Engineer: The surface we're covering on vaccinia virus protein K3 spans several strands, neighbouring loops and a helical stretch, mixing hydrophobic and charged side chains.

The target is: MLAFCYSLPNAGDVIKGRVYEKDYALYIYLFDYPHSEAILAESVKMHMDRYVEYRDKLVGKTVKVKVIRVDYTKGYIDVNYKRMCRHQ

The starting minibinder is: SELKEKLLSMSDDELIEYLADNPKFSANDVAPLRYPYRKSVAESGGKKGPKSAEEAKKVREEMKKLVKKLLAQ

The predicted pose of the binder on its target:
């Protein structure tokens, strides 16, 4: 089995990325880990009505997420939403 | 086993929910099970589930993979 050959974050890390939708689930483009595939775990498990509201709130936004699980072979990352990034 | 009999008694909808809620599985494992049902709600005006035999077959194959992992414990 081939290992994923790019750097990956560790479980517990809090990192930044931009939310996008694919196939009715929410993913994060992680700025520091551009070759990875990060999924917002909550977005997959919630009911469709709640998913629509969640998506509408977050898509296109820059957010901080906490890494909860990493598949080092495929480069798949499960994350939880922490907060929307706000700047001065 | 008791778990196997429980899983065999479930409808596809029940099994998908059971697998999706199981903390053993990552969100990436579960996403393929959820996609056809969400797509059908979003695009078909509330009719749940895979729209084609091909889509249904893919969902069943994914379910089989996760059930095998669950039973291998």
């Amino acid at each position: 089995m081939l290992a994923f050959c790019y750097s990956l974050p560790n479980a517990g890390d809090v990192i930044k990325g931009r939310v996008y939708e694919k196939d009715y689930a929410l993913y994060i483009y992680l700025f520091d880990y551009p070759h990875s595939e990060a999924i917002l775990a909550e977005s997959v498990k919630m009911h469709m009505d709640r998913y629509v509201e969640y998506r509408d709130k977050l898509v296109g936004k820059t957010v901080k997420v906490k890494v909860i699980r990493v598949d080092y072979t495929k480069g798949y990352i499960d994350v939880n939403y922490k907060r929307m990034c706000r700047h001065q | 086993s008791e778990l196997k009999e429980k899983l065999l008694s479930m409808s596809d909808d029940e099994l998908i929910e059971y697998l999706a809620d199981n903390p053993k599985f990552s969100a990436n494992d579960v996403a393929p099970l959820r996609y056809p049902y969400r797509k059908s709600v979003a695009e078909s005006g509330g009719k749940k589930g895979p729209k084609s035999a091909e889509e249904a077959k893919k969902v069943r194959e994914e379910m089989k993979k996760l059930v095998k992992k669950l039973l291998a414990q």

Analyst: Every structure and binding effect we discuss is a prediction, and none is an experimental finding.

Engineer: Binder Ala27 sits against target Ile39, Ala41 and Val44, while binder Arg38 hydrogen-bonds to the target backbone at Tyr24, Ser43, Val44 and Met46. Do asparagine in place of Ala27 and leucine in place of Arg38 leave binding intact?

Analyst: No, predicted binding suffers badly, so the start remains our working design. No reliable pose emerges. Crowding at 27 or lost hydrogen bonds at 38 could contribute.

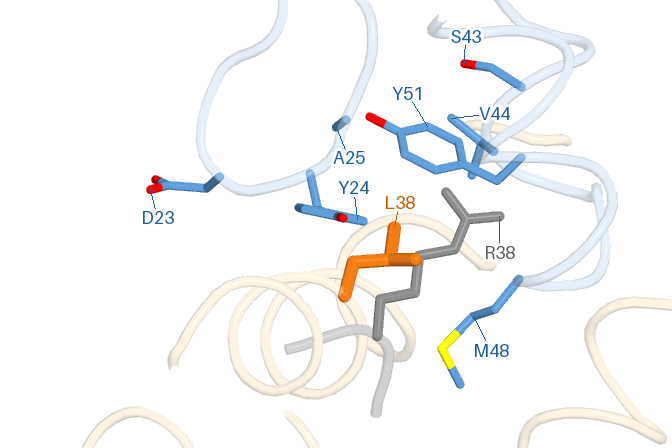
Leucine in place of Arg38 near target Tyr24, Val44 and Met48, with the old side chain gray, the new orange and target residues blue. The close-ups each come from a single predicted structure, whose polar contacts are dashed; the discussion ignores those that don't recur across predictions.

Engineer: Binder Ala20 grazes target Lys45. Is serine in its place harmful or helpful?

Analyst: Harmful, the predictions suggest. Binder Ala27 and Val30 lose their packing on target Val44, so the polar side chain may shift how the binder sits.

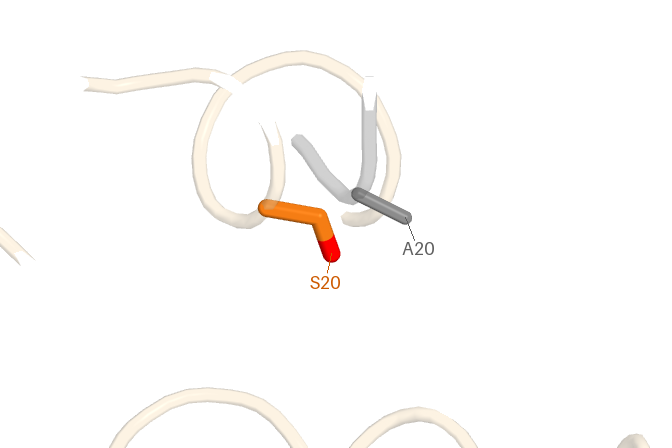
Serine in place of Ala20, with no target residue close enough to draw.

Engineer: Binder Lys24 hydrogen-bonds through its backbone to target Arg69. Would skipping aspartate in place of Lys24 mean missing a better binder?

Analyst: No, computed binding declines steeply, with no dependable pose. An acid near arginine sounds attractive, but it may disturb the loop presenting that backbone.

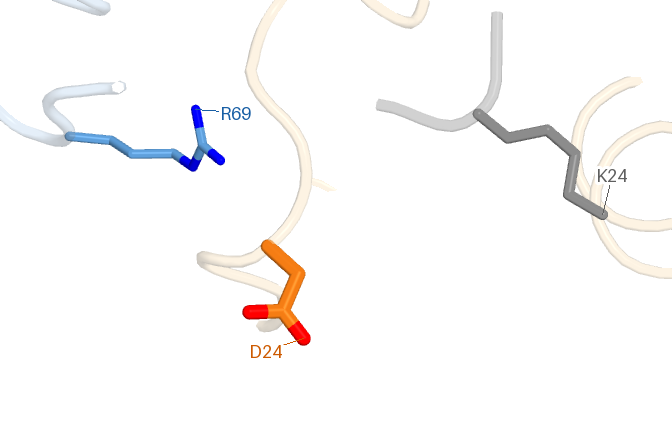
Aspartate in place of Lys24 near target Arg69, with the old binder overlaid on the new pose.

Engineer: Binder Arg38 also packs against target Tyr24, which binder Glu43 only brushes. Which way does affinity shift with leucine in place of Arg38 and tyrosine in place of Glu43?

Analyst: Downward; predicted affinity drops, and the pose is uncertain. Both variants with Leu38 lose, but neither isolates it.

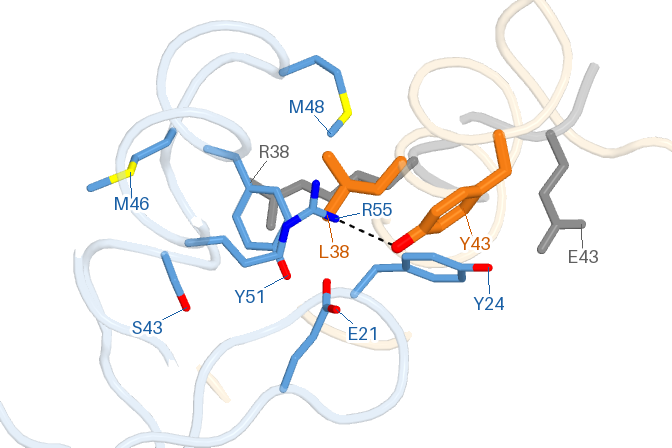
Leucine in place of Arg38 and tyrosine in place of Glu43, near target Tyr24, Met48 and Tyr51.

Engineer: Binder Asn28 touches target Ile39 and Tyr76; binder Tyr35 touches target Asp23 and Tyr24. Good or bad for binding: histidine in place of Asn28 and phenylalanine in place of Tyr35?

Analyst: Good, as modelled; both enter the working design. His28 keeps the old contacts, adds packing on target Glu37 and Ile77, and hydrogen-bonds to Glu37 and Asp78. Phe35 packs as tyrosine does. Histidine's polar ring plausibly suits this partly acidic patch, though either edit could contribute.

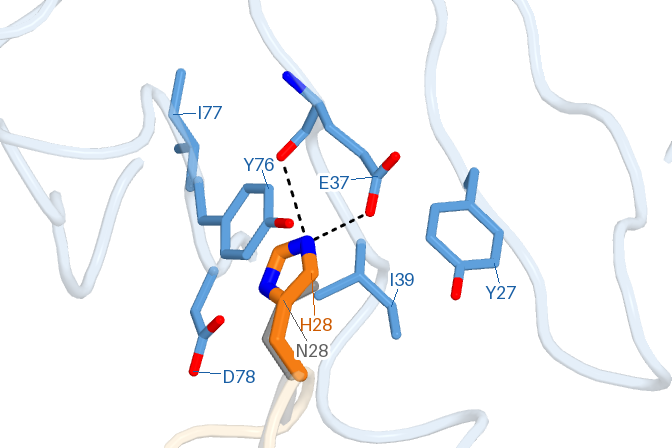
Histidine in place of Asn28, near target Glu37, Ile39, Tyr76 and Asp78.

Engineer: The backbone of binder Pro23 hydrogen-bonds to target Arg69. Does tyrosine in place of Pro23 leave binding intact?

Analyst: No, it impairs predicted binding. That bond survives, but binder residues 26 to 28 each lose some packing. Proline's rigidity may help position them.

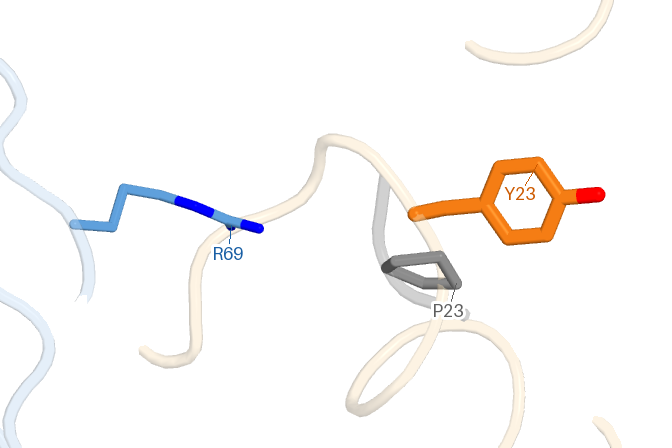
Tyrosine in place of Pro23, beside target Arg69.

Engineer: Binder Asp12, in helix 2, has no lasting target contact. Is asparagine in its place harmful or helpful?

Analyst: Helpful, by prediction, and it joins the working design. Asn12 makes no steady contact either, but binder Asp13 now meets target His47, and binder Asp21 forms a salt bridge with target Lys45. Other contacts disappear, so the benefit seems indirect and its cause is unclear.

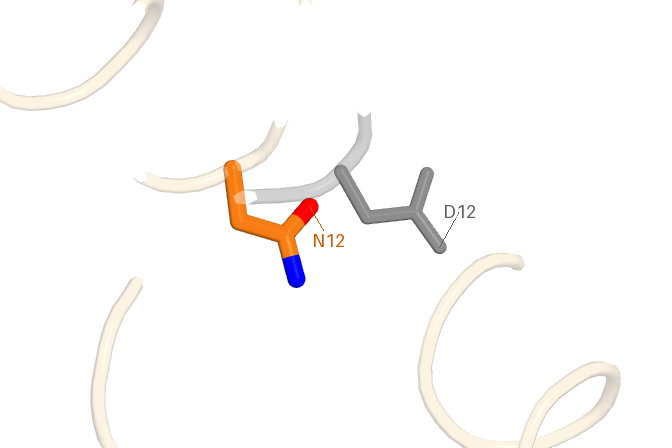
Asparagine in place of Asp12, with the old binder overlaid on the new pose and no target residue nearby.

Engineer: Binder Ile16 rests on target Val44, and binder His28 on the target's Glu37 patch. Would skipping leucine in place of Ile16 with arginine in place of His28 mean missing a better binder?

Analyst: No, modelled binding declines. Leu16 moves to target Lys45 and Met46. Arg28 forms a salt bridge with target Glu37 but approaches target Lys22. That repulsion, or binder Asp21 losing its salt bridge, may outweigh the gain.

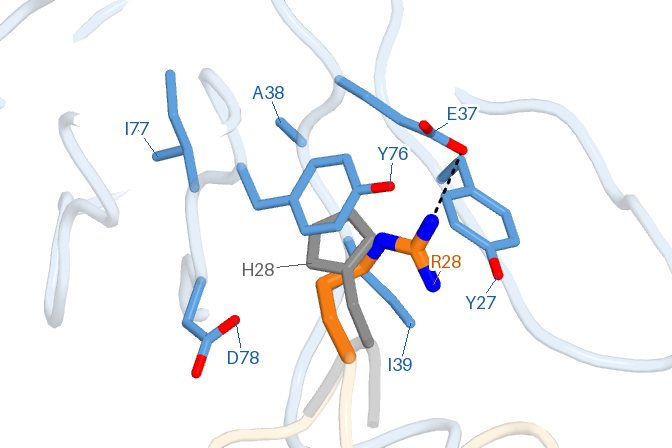
Arginine in place of His28, near target Tyr27, Glu37 and Tyr76.

Engineer: Binder Ala27 and His28 both touch target Ile39; binder Ala56 has no steady partner. Predict how affinity shifts with aspartate in place of both Ala27 and His28, plus isoleucine in place of Ala56.

Analyst: Sharply downward, as computed, with no trustworthy pose. Target Glu37 and Asp78 probably repel the new acids, though the edits can't be separated.

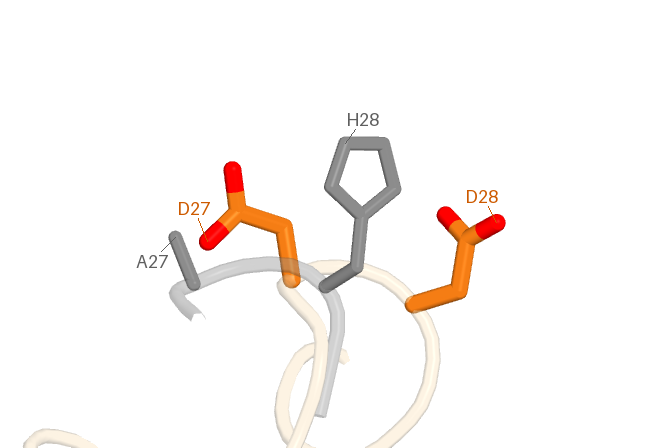
Aspartate in place of Ala27 and His28, with the old binder overlaid on the new pose and no target residue nearby.

Engineer: Binder Ser26 skims target Arg69 and Asp78, while binder His28 hydrogen-bonds to target Glu37's backbone. Good or bad: lysine in place of Ser26 and isoleucine in place of His28?

Analyst: Very bad for predicted binding, although Lys26 gains a salt bridge with target Asp71. Ile28 still packs, but its side chain cannot hydrogen-bond, and both it and binder Ala27 slip off target Ile39. Those losses may dominate.

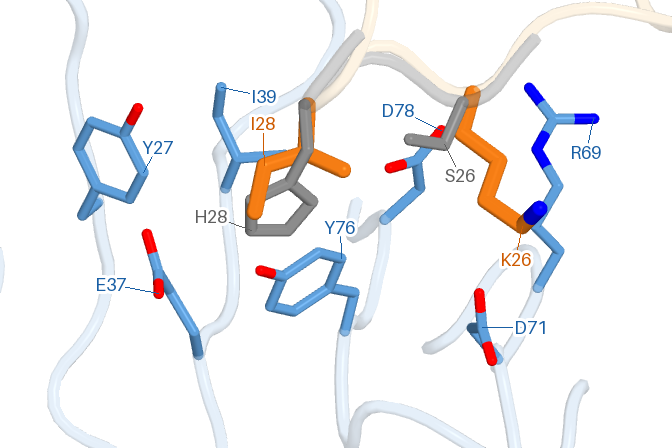
Lysine in place of Ser26 and isoleucine in place of His28, near target Glu37, Asp71 and Tyr76.

Engineer: Binder Asp13 hydrogen-bonds to target His47, binder Phe25's backbone to target Arg69, and binder Ala31 lightly touches target Ile39 and Val44. Does binding survive threonine in place of Asp13, tryptophan in place of Phe25 and valine in place of Ala31?

Analyst: No, modelled binding is severely impaired. Extra bulk at 25 or 31 may not fit, but without a credible pose the cause stays open.

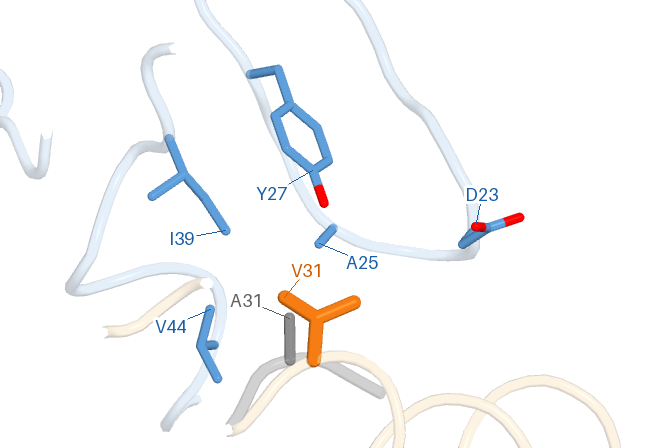
Valine in place of Ala31, near target Tyr27, Ile39 and Val44.

Engineer: Binder Phe35 lies against target Asp23 and Tyr24, and binder Val41 against target Met48. Is asparagine in place of Phe35, with isoleucine in place of Val41, harmful or helpful?

Analyst: Very harmful, the predictions say. Ile41 keeps its contact, but Asn35 hardly reaches the target, and both it and binder Lys39 leave target Tyr24. Losing the aromatic ring seems the likelier cause.

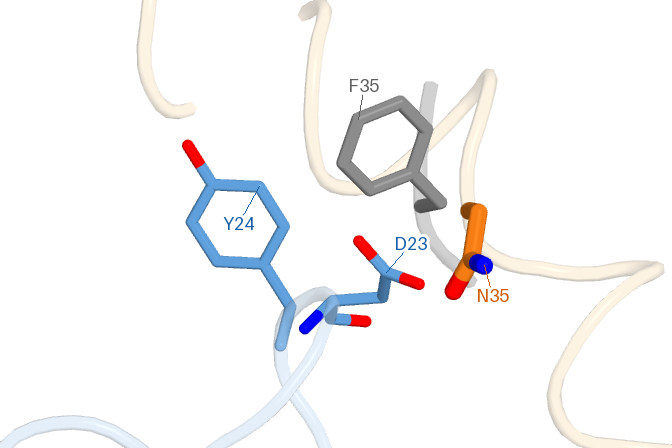
Asparagine in place of Phe35, near target Asp23 and Tyr24.

Engineer: Binder Phe25 has that backbone bond to target Arg69. Would skipping glutamate in place of Phe25 mean missing a better binder?

Analyst: No, expected binding falls heavily, and no clear pose forms. The ring may support the binder's own loop in a way a charged side chain cannot.

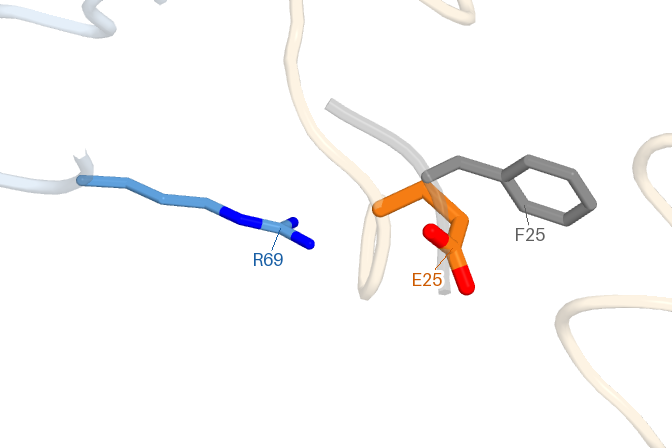
Glutamate in place of Phe25, near target Arg69.

Engineer: Binder Glu17 lacks a steady contact, binder Arg38 bonds to the target backbone, and binder Val41 touches target Met48. Which way does affinity move with leucine in place of Glu17, isoleucine in place of Arg38 and leucine in place of Val41?

Analyst: Upward; predicted affinity rises, and all three join the working design. Leu17 packs against target Lys45, Ile38 against target Tyr24 and Met48, and Leu41 against target His47 and Met48. Binder Arg34 picks up the bond to target Tyr24's backbone. That and the added hydrophobic packing may explain why Arg38 is dispensable here, despite the Leu38 variants' losses.

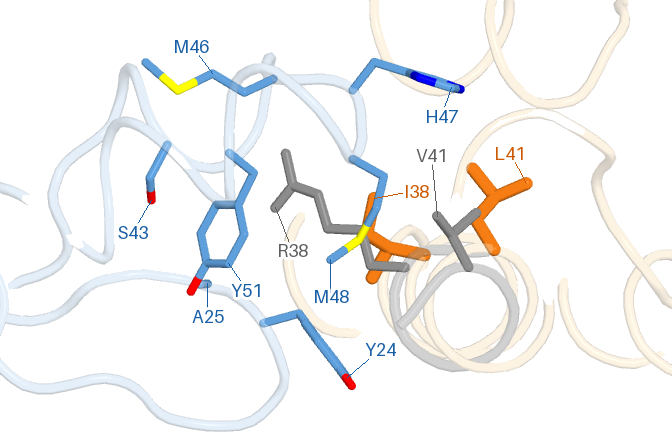
Isoleucine in place of Arg38 and leucine in place of Val41, near target Tyr24, His47 and Met48.

Engineer: Binder Ile38 now covers target Tyr24 and Met48. Good or bad: aspartate in its place?

Analyst: Bad, with a large predicted loss. Asp38 holds no steady contact, probably because a short, charged side chain suits that hydrophobic surface poorly.

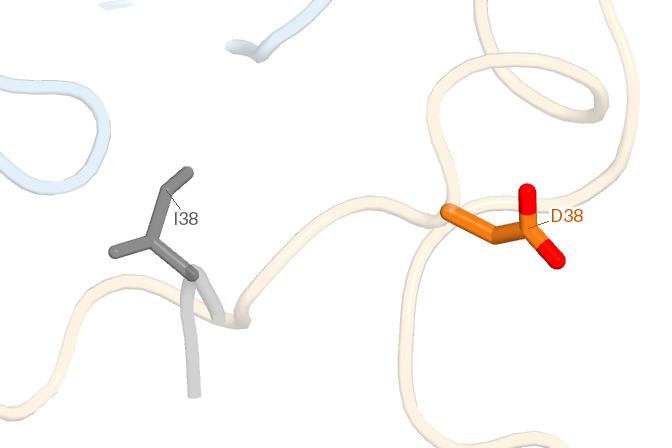
Aspartate in place of Ile38, with the old binder overlaid on the new pose and no target residue nearby.

Engineer: Which design comes out best?

Analyst: The one carrying Asn12, Leu17, His28, Phe35, Ile38 and Leu41. Its predicted binding is far better than the start's, with moderate confidence in the interface.

Its sequence is: SELKEKLLSMSNDELILYLADNPKFSAHDVAPLRFPYIKSLAESGGKKGPKSAEEAKKVREEMKKLVKKLLAQ

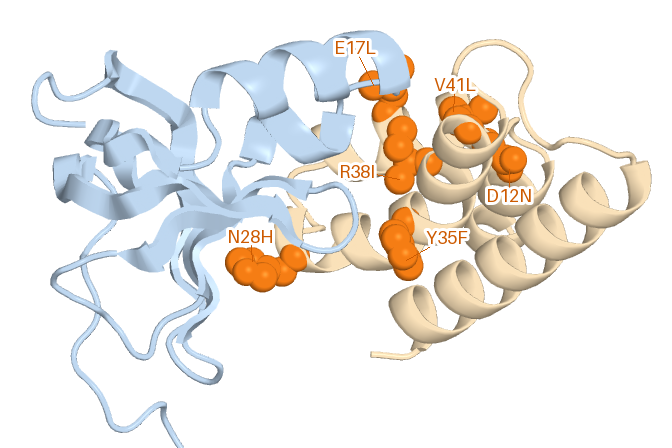
The final complex, with the target pale blue, the binder pale orange and side chains that differ from the start as orange spheres.

Engineer: What does this target want from a binder?

Analyst: The predictions favor an interface carried by helix 3: small Ala27 against target Ile39 and Ala41, His28 packing and hydrogen-bonding at target Glu37 and Asp78, and Arg34 bonding to the target backbone. Further along, they favor an aromatic ring at 35 and hydrophobic Ile38 and Leu41, together covering target Tyr24 and Met48. Binder Leu17 and Asp21 offer target Lys45 packing and an opposite charge.

They disfavor acids at binder positions 24, 25 and 38, and probably 27 and 28. They also argue against replacing binder Pro23 in the loop facing target Arg69, or giving up His28 in exchange for a salt bridge.